Q: A phenylalanine juts from a helix at this site, near a loop with back-to-back prolines. The target is an HxlR family transcriptional regulator from Pseudomonadota, possibly just one domain, and the binder is a nanobody.

Target: MEMPLRPTVLPDCTGVGDVLSRIGDKWSVQIIVVLHDSAQRFNGVKRGVPGISQQMLTRTLRNLERDGLVDRTVRASKPPQVEYVLTPLGRSLAGPVRALAAWAIEHRAAICDSRTTFDASEDENAHR

Starting nanobody: EVQLVESGGGLVQAGGSLRLSCVASGIILDDYLLAWYRQPPGNERDWVATIYGGITYDADSVKGRFTVSRDNAKNTLYLQMNSLEPEDTATYYCWDDTEDIWGQGTLVTVSS

The predicted pose of the binder on its target:
Amino acid sequence: MEMPLRPTVLPDCTGVGDVLSRIGDKWSVQIIVVLHDSAQRFNGVKRGVPGISQQMLTRTLRNLERDGLVDRTVRASKPPQVEYVLTPLGRSLAGPVRALAAWAIEHRAAICDSRTTFDASEDENAHR
Amino acid sequence: EVQLVESGGGLVQAGGSLRLSCVASGIILDDYLLAWYRQPPGNERDWVATIYGGITYDADSVKGRFTVSRDNAKNTLYLQMNSLEPEDTATYYCWDDTEDIWGQGTLVTVSS
């Protein structure tokens, strides 16, 4: 399929690329993993994703809601509670996401070692 | 550091009004779930009112008398308390769901 000869505006939803960028977002991946186990309040998600700030978690949850992967629900109680839960669509993504997360966990040390070697080499070359 | 600081408590006669404030630092209150609780002397902490987005929820004991609101520009949660009764005497706390944190409390005493 050819792109239009003179596109002035590309749609925000540009198909597979937009979906794949969600998979590549480390915060989105971790949130999906946390919510796969159970519905969570905001602070539960935050504790389950080390290093995420409140602002980043807010932005990422809004993006996941916008994509239809996560819902916010008000749980009937006194007081009311708000929880985040994976939608059926979000659950269908959790398998692929968990597989990628497992790969990253298994190979993190090797990747870190490679980065260290590369960075030392770059410093020596730049120092010349 | 994340902190919530309540203020505006004091002594008031029955039928009177007070406005409590809860100023947040280190956290943005925004449209998240925020609540007021109170602890009467010698009793457990009770839920008073919640605000989430543009929707408010009130405990039956304060319905029609107390109004929760927020001012995002000032990062502040409010509780307007009208038609106060001696049973409203308590230490009032604000609570933030995003960090599951409490303020230090502000004492409200309603005299008959």

Where do they meet?

A: The nanobody's CDR loops and part of its framework lie against the target's Phe42, its loop around Pro80 and the neighbouring strands. Numbering is sequential, with no antibody scheme. Every structure and binding effect here is computed, not measured.

Q: What comes of mutating the nanobody's glutamate 99 to phenylalanine and aspartate 100 to glutamate, in CDR3?

A: Glu99 forms a salt bridge with the target's Lys46, while Asp100 only grazes Arg41 and Asn43. The modelled interaction gets stronger, and this variant becomes the running best. Phe99 packs against the target's Phe42 and Gln54, and Glu100 pairs with Arg41 and hydrogen-bonds to Asn43. Aromatic packing and a longer acid plausibly outweigh the binder's Tyr32 losing its hold on Phe42 and Thr58.

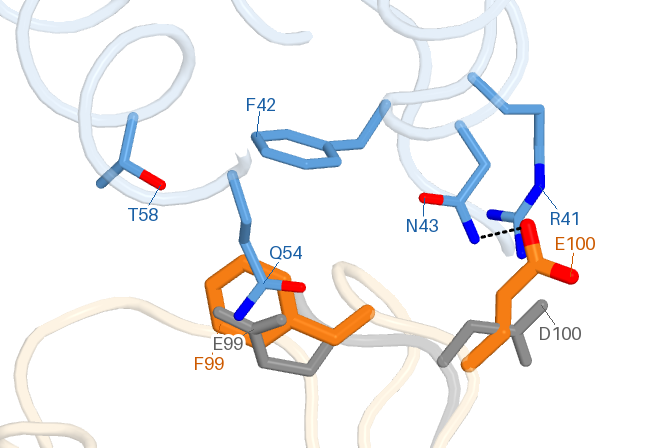
Glutamate 99 to phenylalanine and aspartate 100 to glutamate (old side chains gray, new orange) beside target Arg41, Phe42, Asn43 and Gln54 (blue), with the old binder laid onto the new pose. Dashes in these pictures mark polar contacts in a single prediction; some don't hold up in repeat predictions, and the text doesn't count them.

Q: And tyrosine 52 to phenylalanine with aspartate 97 to tyrosine?

A: Tyr52, in CDR2, rests on the target's Val74 and Val82. Asp97, in CDR3, makes a salt bridge with Arg41 and hydrogen-bonds to Val82's backbone. The modelled interaction gets much weaker, and no reliable pose emerges. Replacing a small, well-paired acid with a bulky ring is the likelier cause.

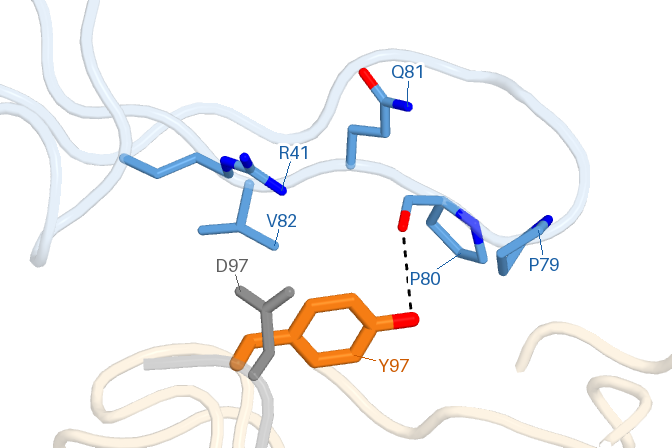
Aspartate 97 to tyrosine, with target Arg41 and Val82.

Q: What about threonine 50 to tryptophan, tyrosine 57 to isoleucine, phenylalanine 99 to leucine and glutamate 100 to glutamine?

A: Thr50 and Tyr57, in CDR2, both touch the target's Pro80; Phe99 covers Phe42, and Glu100 pairs with Arg41. This variant has a far weaker modelled interaction and an uncertain placement. Tryptophan may crowd the proline, but the mutations cannot be separated.

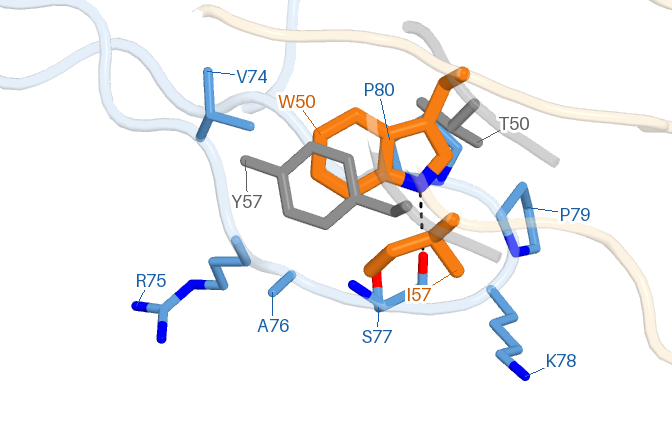
Threonine 50 to tryptophan and tyrosine 57 to isoleucine, with target Lys78, Pro79 and Pro80.

Q: How does tyrosine 52 to phenylalanine fare alongside tyrosine 57 to glycine?

A: These rings lie on the target's valines and Pro80, respectively. The modelled interaction weakens sharply. Phe52 keeps the valine contacts, but Gly57 holds on to nothing, which points to the lost packing on Pro80. Aromatic faces generally stack well against proline rings.

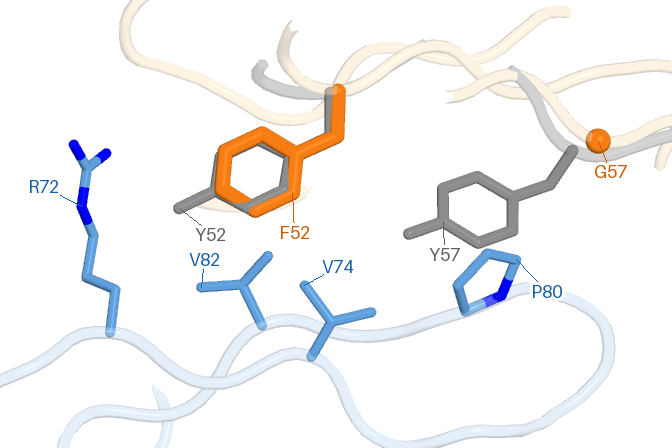
Tyrosine 52 to phenylalanine and tyrosine 57 to glycine, with target Val74, Pro80 and Val82.

Q: Take aspartate 30 to glycine, tyrosine 57 to asparagine, aspartate 97 to threonine and glutamate 100 to aspartate.

A: Asp30, in CDR1, has no lasting contact, Tyr57 touches the target's Pro80, and both CDR3 acids pair with Arg41. The result is a much weaker modelled interaction, without a dependable pose. Losing the ring while removing one acid and shortening the other probably undermines both patches.

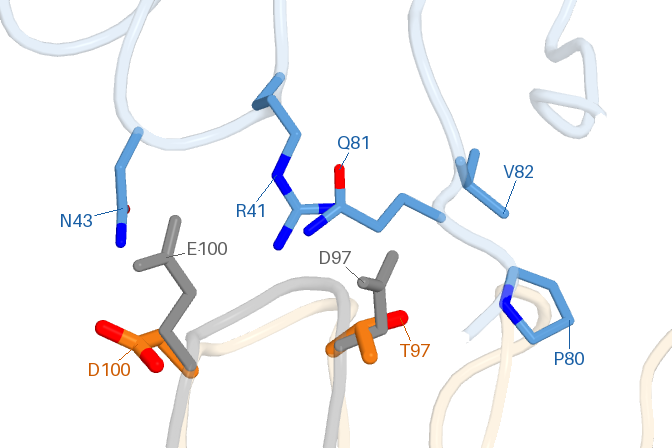
Glutamate 100 to aspartate and aspartate 97 to threonine, laid onto the earlier pose, with target Arg41, Asn43 and Val82.

Q: What happens with tyrosine 52 to tryptophan and tyrosine 57 to leucine?

A: Tyr52 covers the target's Val74 and Val82, and Tyr57 its Pro80. Again the modelled interaction is far weaker, and the nanobody has no clear placement. Leucine may be a poor substitute for a flat ring against proline; this pair cannot establish tryptophan's own effect.

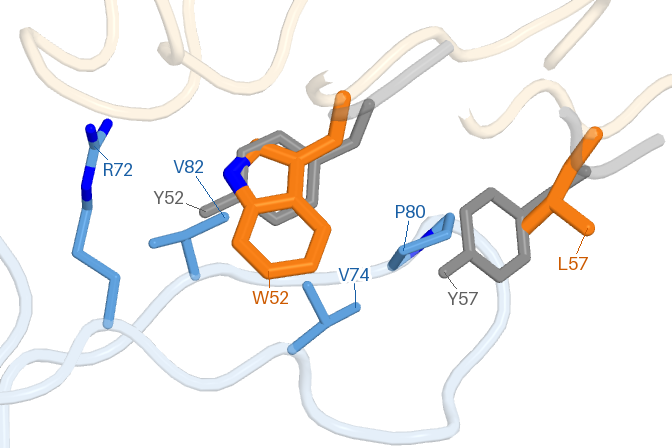
Tyrosine 52 to tryptophan and tyrosine 57 to leucine, with target Val74, Pro80 and Val82.

Q: Consider aspartate 31 to glutamate, tyrosine 52 to phenylalanine, glycine 53 to arginine and threonine 98 to glutamate.

A: Asp31 brushes the target's Arg72, Tyr52 sits on the valines, Gly53 has no steady partner, and Thr98 touches Phe42. The modelled interaction is about the same, so the running best stays. Glu31 pairs with Arg72, Phe52 keeps the valines, and Glu98 hydrogen-bonds to Tyr84. Arg53 bridges to Glu65 but approaches the like-charged Arg72, so gains and costs may cancel.

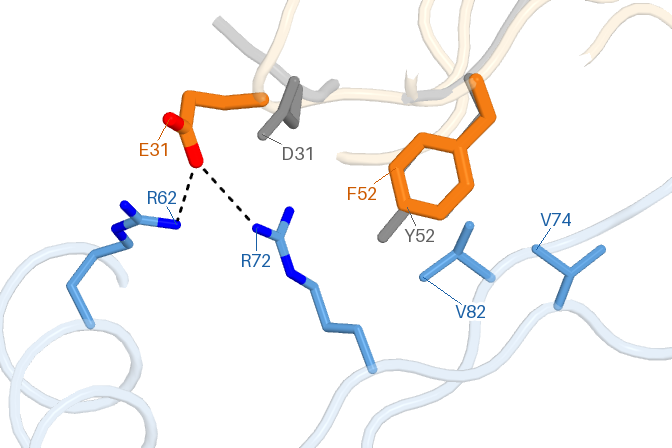
Tyrosine 52 to phenylalanine and aspartate 31 to glutamate, with target Arg62, Arg72, Val74 and Val82.

Q: And leucine 33 to lysine with glutamate 100 to isoleucine?

A: Leu33, in CDR1, nestles against the target's Pro80, Gln81 and Val82, while Glu100 engages Arg41 and Asn43. A much weaker modelled interaction follows, with no trustworthy pose. Both mutations look mismatched, putting charge on a mostly nonpolar patch and hydrocarbon on a polar one.

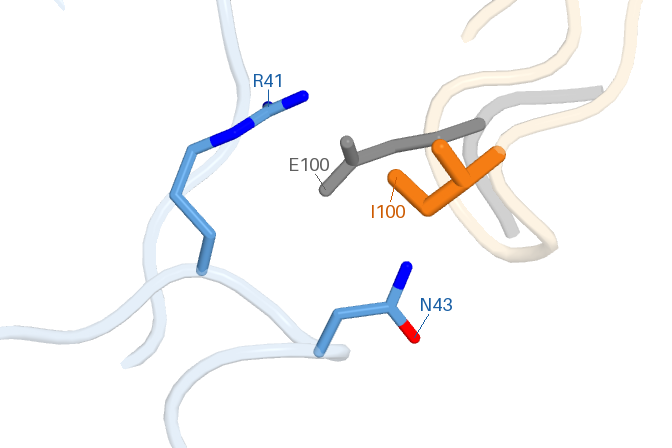
Glutamate 100 to isoleucine, laid onto the earlier pose, with target Arg41 and Asn43.

Q: What does aspartate 31 to glutamate do alone?

A: Asp31 only skims the target's Arg72. The modelled interaction hardly changes. Glu31 gains a salt bridge with Arg62 and a backbone hydrogen bond to Arg72, but surface charge pairs compete with water and may add little.

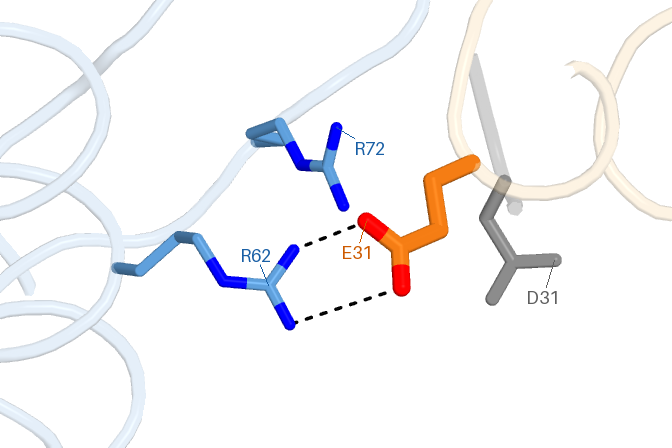
Aspartate 31 to glutamate, with target Arg62 and Arg72.

Q: How about tyrosine 32 to glutamine, threonine 50 to leucine, tyrosine 52 to glycine and aspartate 97 to serine?

A: Tyr32 grazes the target's Thr58 and Arg62; the others meet Pro80, the valines and Arg41, respectively. The modelled interaction becomes far weaker, and the pose is unresolved. Removing both the ring at 52 and the charge at 97 is a plausible cause.

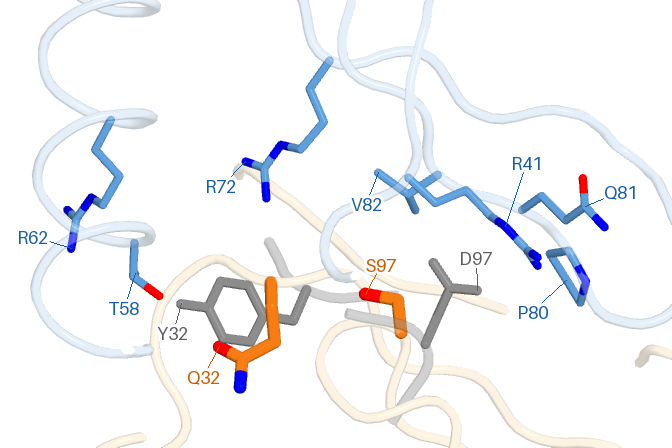
Aspartate 97 to serine and tyrosine 32 to glutamine, with target Arg41, Thr58, Arg62 and Val82.

Q: And tyrosine 57 to threonine by itself?

A: Tyr57 leans on the target's Pro80. The modelled interaction gets weaker. Thr57 scarcely reaches the proline, and the binder's Leu33 loses contact with Gln81. This isolated mutation supports the idea that position 57 needs a broad side chain.

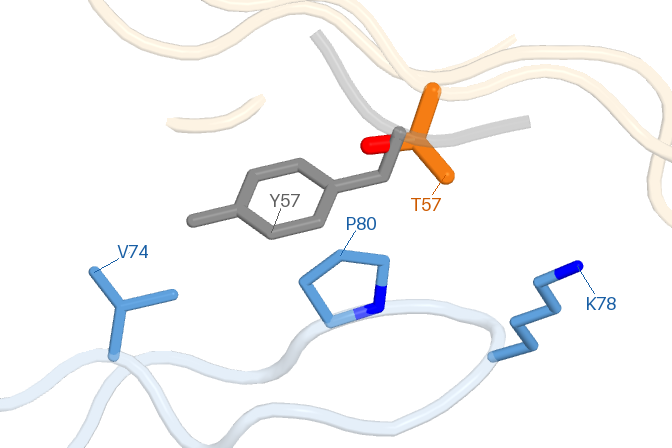
Tyrosine 57 to threonine, with target Val74, Lys78 and Pro80.

Q: Take aspartate 31 to glutamate, tyrosine 32 to histidine, tyrosine 52 to phenylalanine and threonine 98 to glutamine.

A: Asp31 and Tyr32 touch the target only lightly, Tyr52 covers its valines, and Thr98 meets Phe42. The modelled interaction holds level. Glu31 pairs with Arg62, Phe52 also packs on Arg72, and Gln98 hydrogen-bonds to Tyr84. His32 has no steady partner, and the binder's Glu100 loses its hydrogen bond to Asn43. The hydroxyl at 52 appears dispensable.

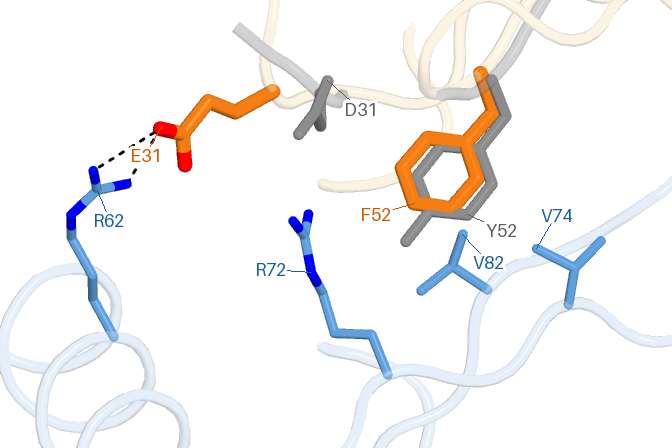
Tyrosine 52 to phenylalanine and aspartate 31 to glutamate, with target Arg62, Arg72, Val74 and Val82.

Q: What about threonine 50 to alanine?

A: Thr50 sits against the target's Pro80. The modelled interaction gets stronger, making this the running best. Ala50 still touches Pro80, while the binder's Leu33 lets go of Gln81. The contacts do not explain the gain, though a smaller, nonpolar residue may seat the proline more comfortably.

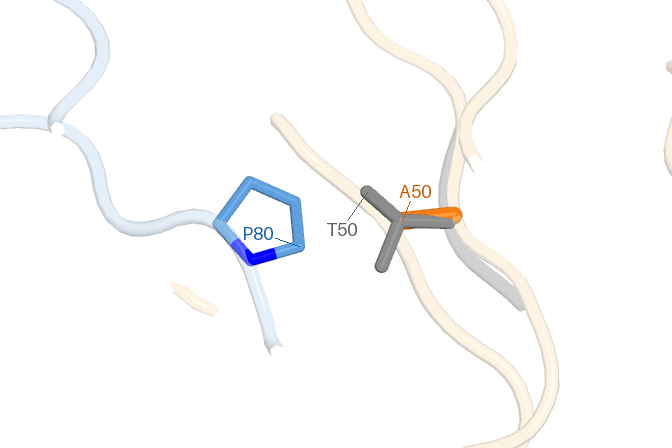
Threonine 50 to alanine, with target Pro80.

Q: On that background, how does threonine 98 to glutamate fare?

A: Thr98 packs against the target's Phe42. The modelled interaction gets much weaker. Glu98 keeps that contact and adds packing and a hydrogen bond with Tyr84, so the contacts give no explanation. Partly burying a charge beside aromatic rings may be costly in this setting.

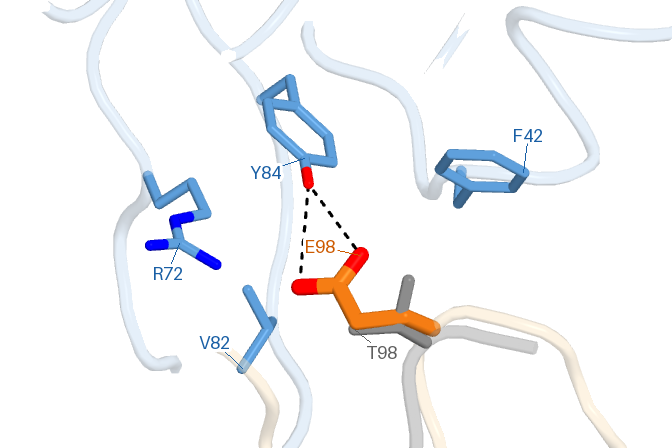
Threonine 98 to glutamate, with target Phe42 and Tyr84.

Q: And aspartate 31 to glutamate with Ala50 in place?

A: Asp31 now has a salt bridge with the target's Arg62 and a backbone hydrogen bond to Arg72. The modelled interaction is essentially unchanged. Glu31 makes the same contacts, so its extra length seems to offer nothing.

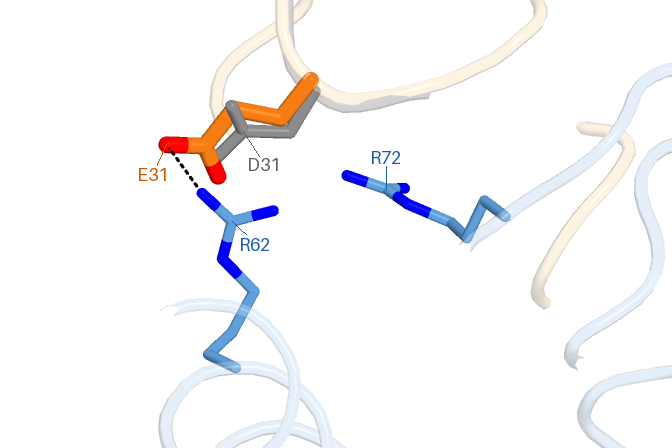
Aspartate 31 to glutamate, with target Arg62 and Arg72.

Q: Consider tyrosine 32 to histidine, tyrosine 52 to tryptophan, glycine 53 to arginine and threonine 98 to glutamate.

A: Tyr32 brushes the target's Thr58, and Tyr52 hydrogen-bonds to Arg72 while covering the valines. Gly53 has no stable contact, and Thr98 touches Phe42. Together they give a stronger modelled interaction and a new running best.

Trp52 spreads across the target's Arg72, Thr73, Val74 and Val82. Arg53 pairs with Glu65, though close to Arg72, Glu98 hydrogen-bonds to Tyr84, and His32 has no steady partner. The binder's Asp31 shifts its salt bridge from Arg62 to Arg72, nearing the like-charged Glu65. Broader packing and rearranged charges may be responsible, but no single mutation earns the credit. Since Glu98 alone weakens the modelled interaction, its effect seems to depend on its company.

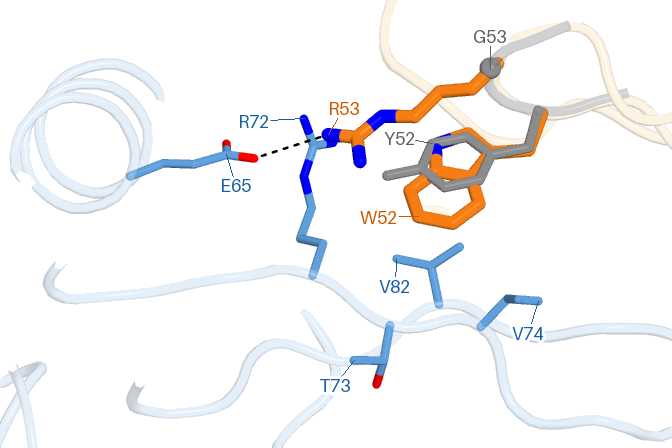
Tyrosine 52 to tryptophan and glycine 53 to arginine, with target Glu65, Arg72, Thr73, Val74 and Val82.

Q: What follows from tryptophan 52 to lysine, aspartate 58 to glutamine, glutamate 98 to isoleucine and glutamate 100 to asparagine?

A: Trp52 covers the target's strands, Asp58 grazes Lys78, Glu98 meets Phe42 and Tyr84, and Glu100 hydrogen-bonds to Asn43. The modelled interaction is much weaker. The pose shifts: Lys52 touches Val74 but lies near Arg72, Gln58 is unengaged, Ile98 moves to Arg62 and Arg72, and Asn100 barely reaches Gln54. Charge repulsion and lost aromatic packing probably contribute.

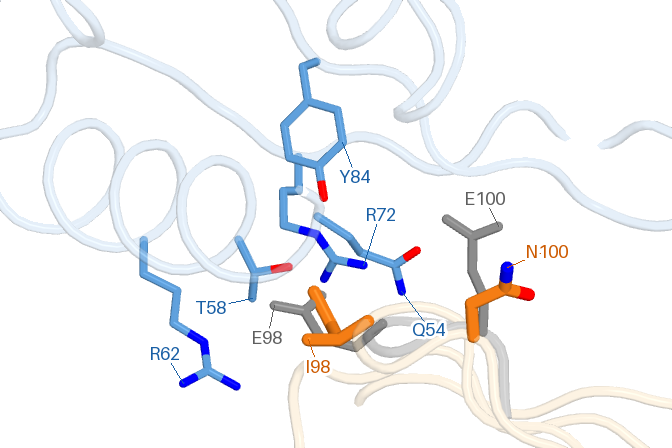
Glutamate 98 to isoleucine and glutamate 100 to asparagine, with target Gln54, Arg62, Arg72 and Tyr84 and the old binder laid onto the new pose.

Q: And leucine 33 to valine, tryptophan 52 to arginine, phenylalanine 99 to serine and glutamate 100 to serine?

A: The original residues contact the target's Pro80, valines, Phe42 and Asn43, respectively. The modelled interaction gets far weaker, leaving no credible pose. Much of the nonpolar packing surface disappears, and Arg52 would probably face the target's Arg72.

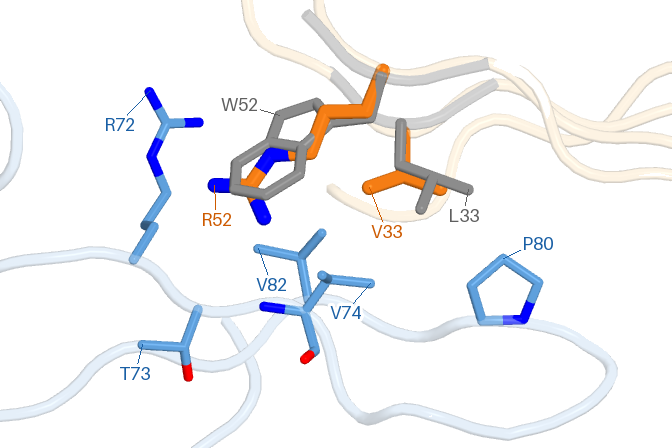
Tryptophan 52 to arginine and leucine 33 to valine, laid onto the earlier pose, with target Arg72, Val74, Pro80 and Val82.

Q: What about alanine 50 to threonine with phenylalanine 99 to leucine?

A: Ala50 touches the target's Pro80; Phe99 packs on Phe42 and Gln54 and makes a backbone hydrogen bond to Asn43. The modelled interaction weakens greatly. Both replacements keep those contacts, and the binder's Leu33 regains Gln81, so the difference presumably lies in fit. Threonine reverses an earlier gain, and leucine cannot stack on Phe42 as a ring can.

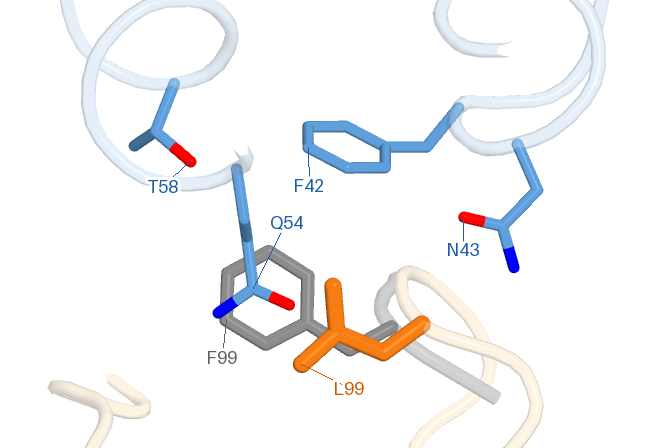
Phenylalanine 99 to leucine, with target Phe42, Asn43 and Gln54.

Q: Which design is best overall?

A: The one carrying His32, Ala50, Trp52, Arg53, Glu98, Phe99 and Glu100. Its modelled interaction is far stronger than the starting nanobody's, and its interface is predicted with confidence.

Its sequence: EVQLVESGGGLVQAGGSLRLSCVASGIILDDHLLAWYRQPPGNERDWVAAIWRGITYDADSVKGRFTVSRDNAKNTLYLQMNSLEPEDTATYYCWDDEFEIWGQGTLVTVSS

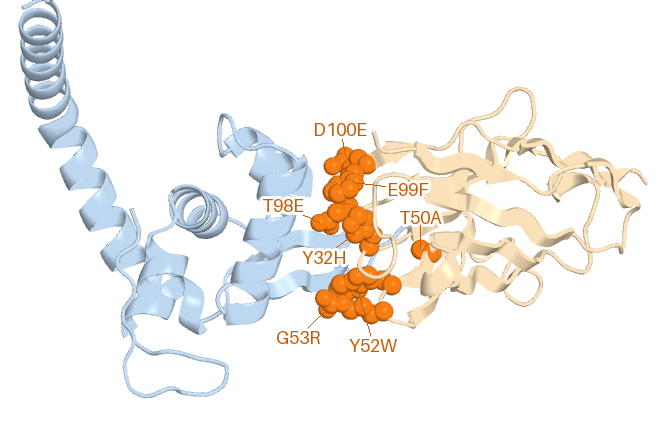
The whole final complex, with the target pale blue, the binder pale orange and side chains that differ from the start as orange spheres.

Q: What does this target want from a binder?

A: The predictions favor surrounding the target's Pro80 with the binder's Tyr57, Leu33 and a small Ala50. The framework's Trp47 and Asp60 also hold that loop, though neither is varied. They favor an aromatic ring at binder position 52 over Val74 and Val82, another at 99 against Phe42, and acids at 97 and 100 near Arg41 and Asn43. Apart from positions 50 and 57, these preferences rest on combined mutations.

Either acid serves at 31, while His32, Arg53 and Glu98 are supported only as a group with Trp52. The predictions argue against shrinking Tyr57, placing positive charge at 33 or 52, removing the acids at 97 and 100, or adding Glu98 alone. An extra hydrogen bond or salt bridge does not by itself ensure a stronger modelled interaction.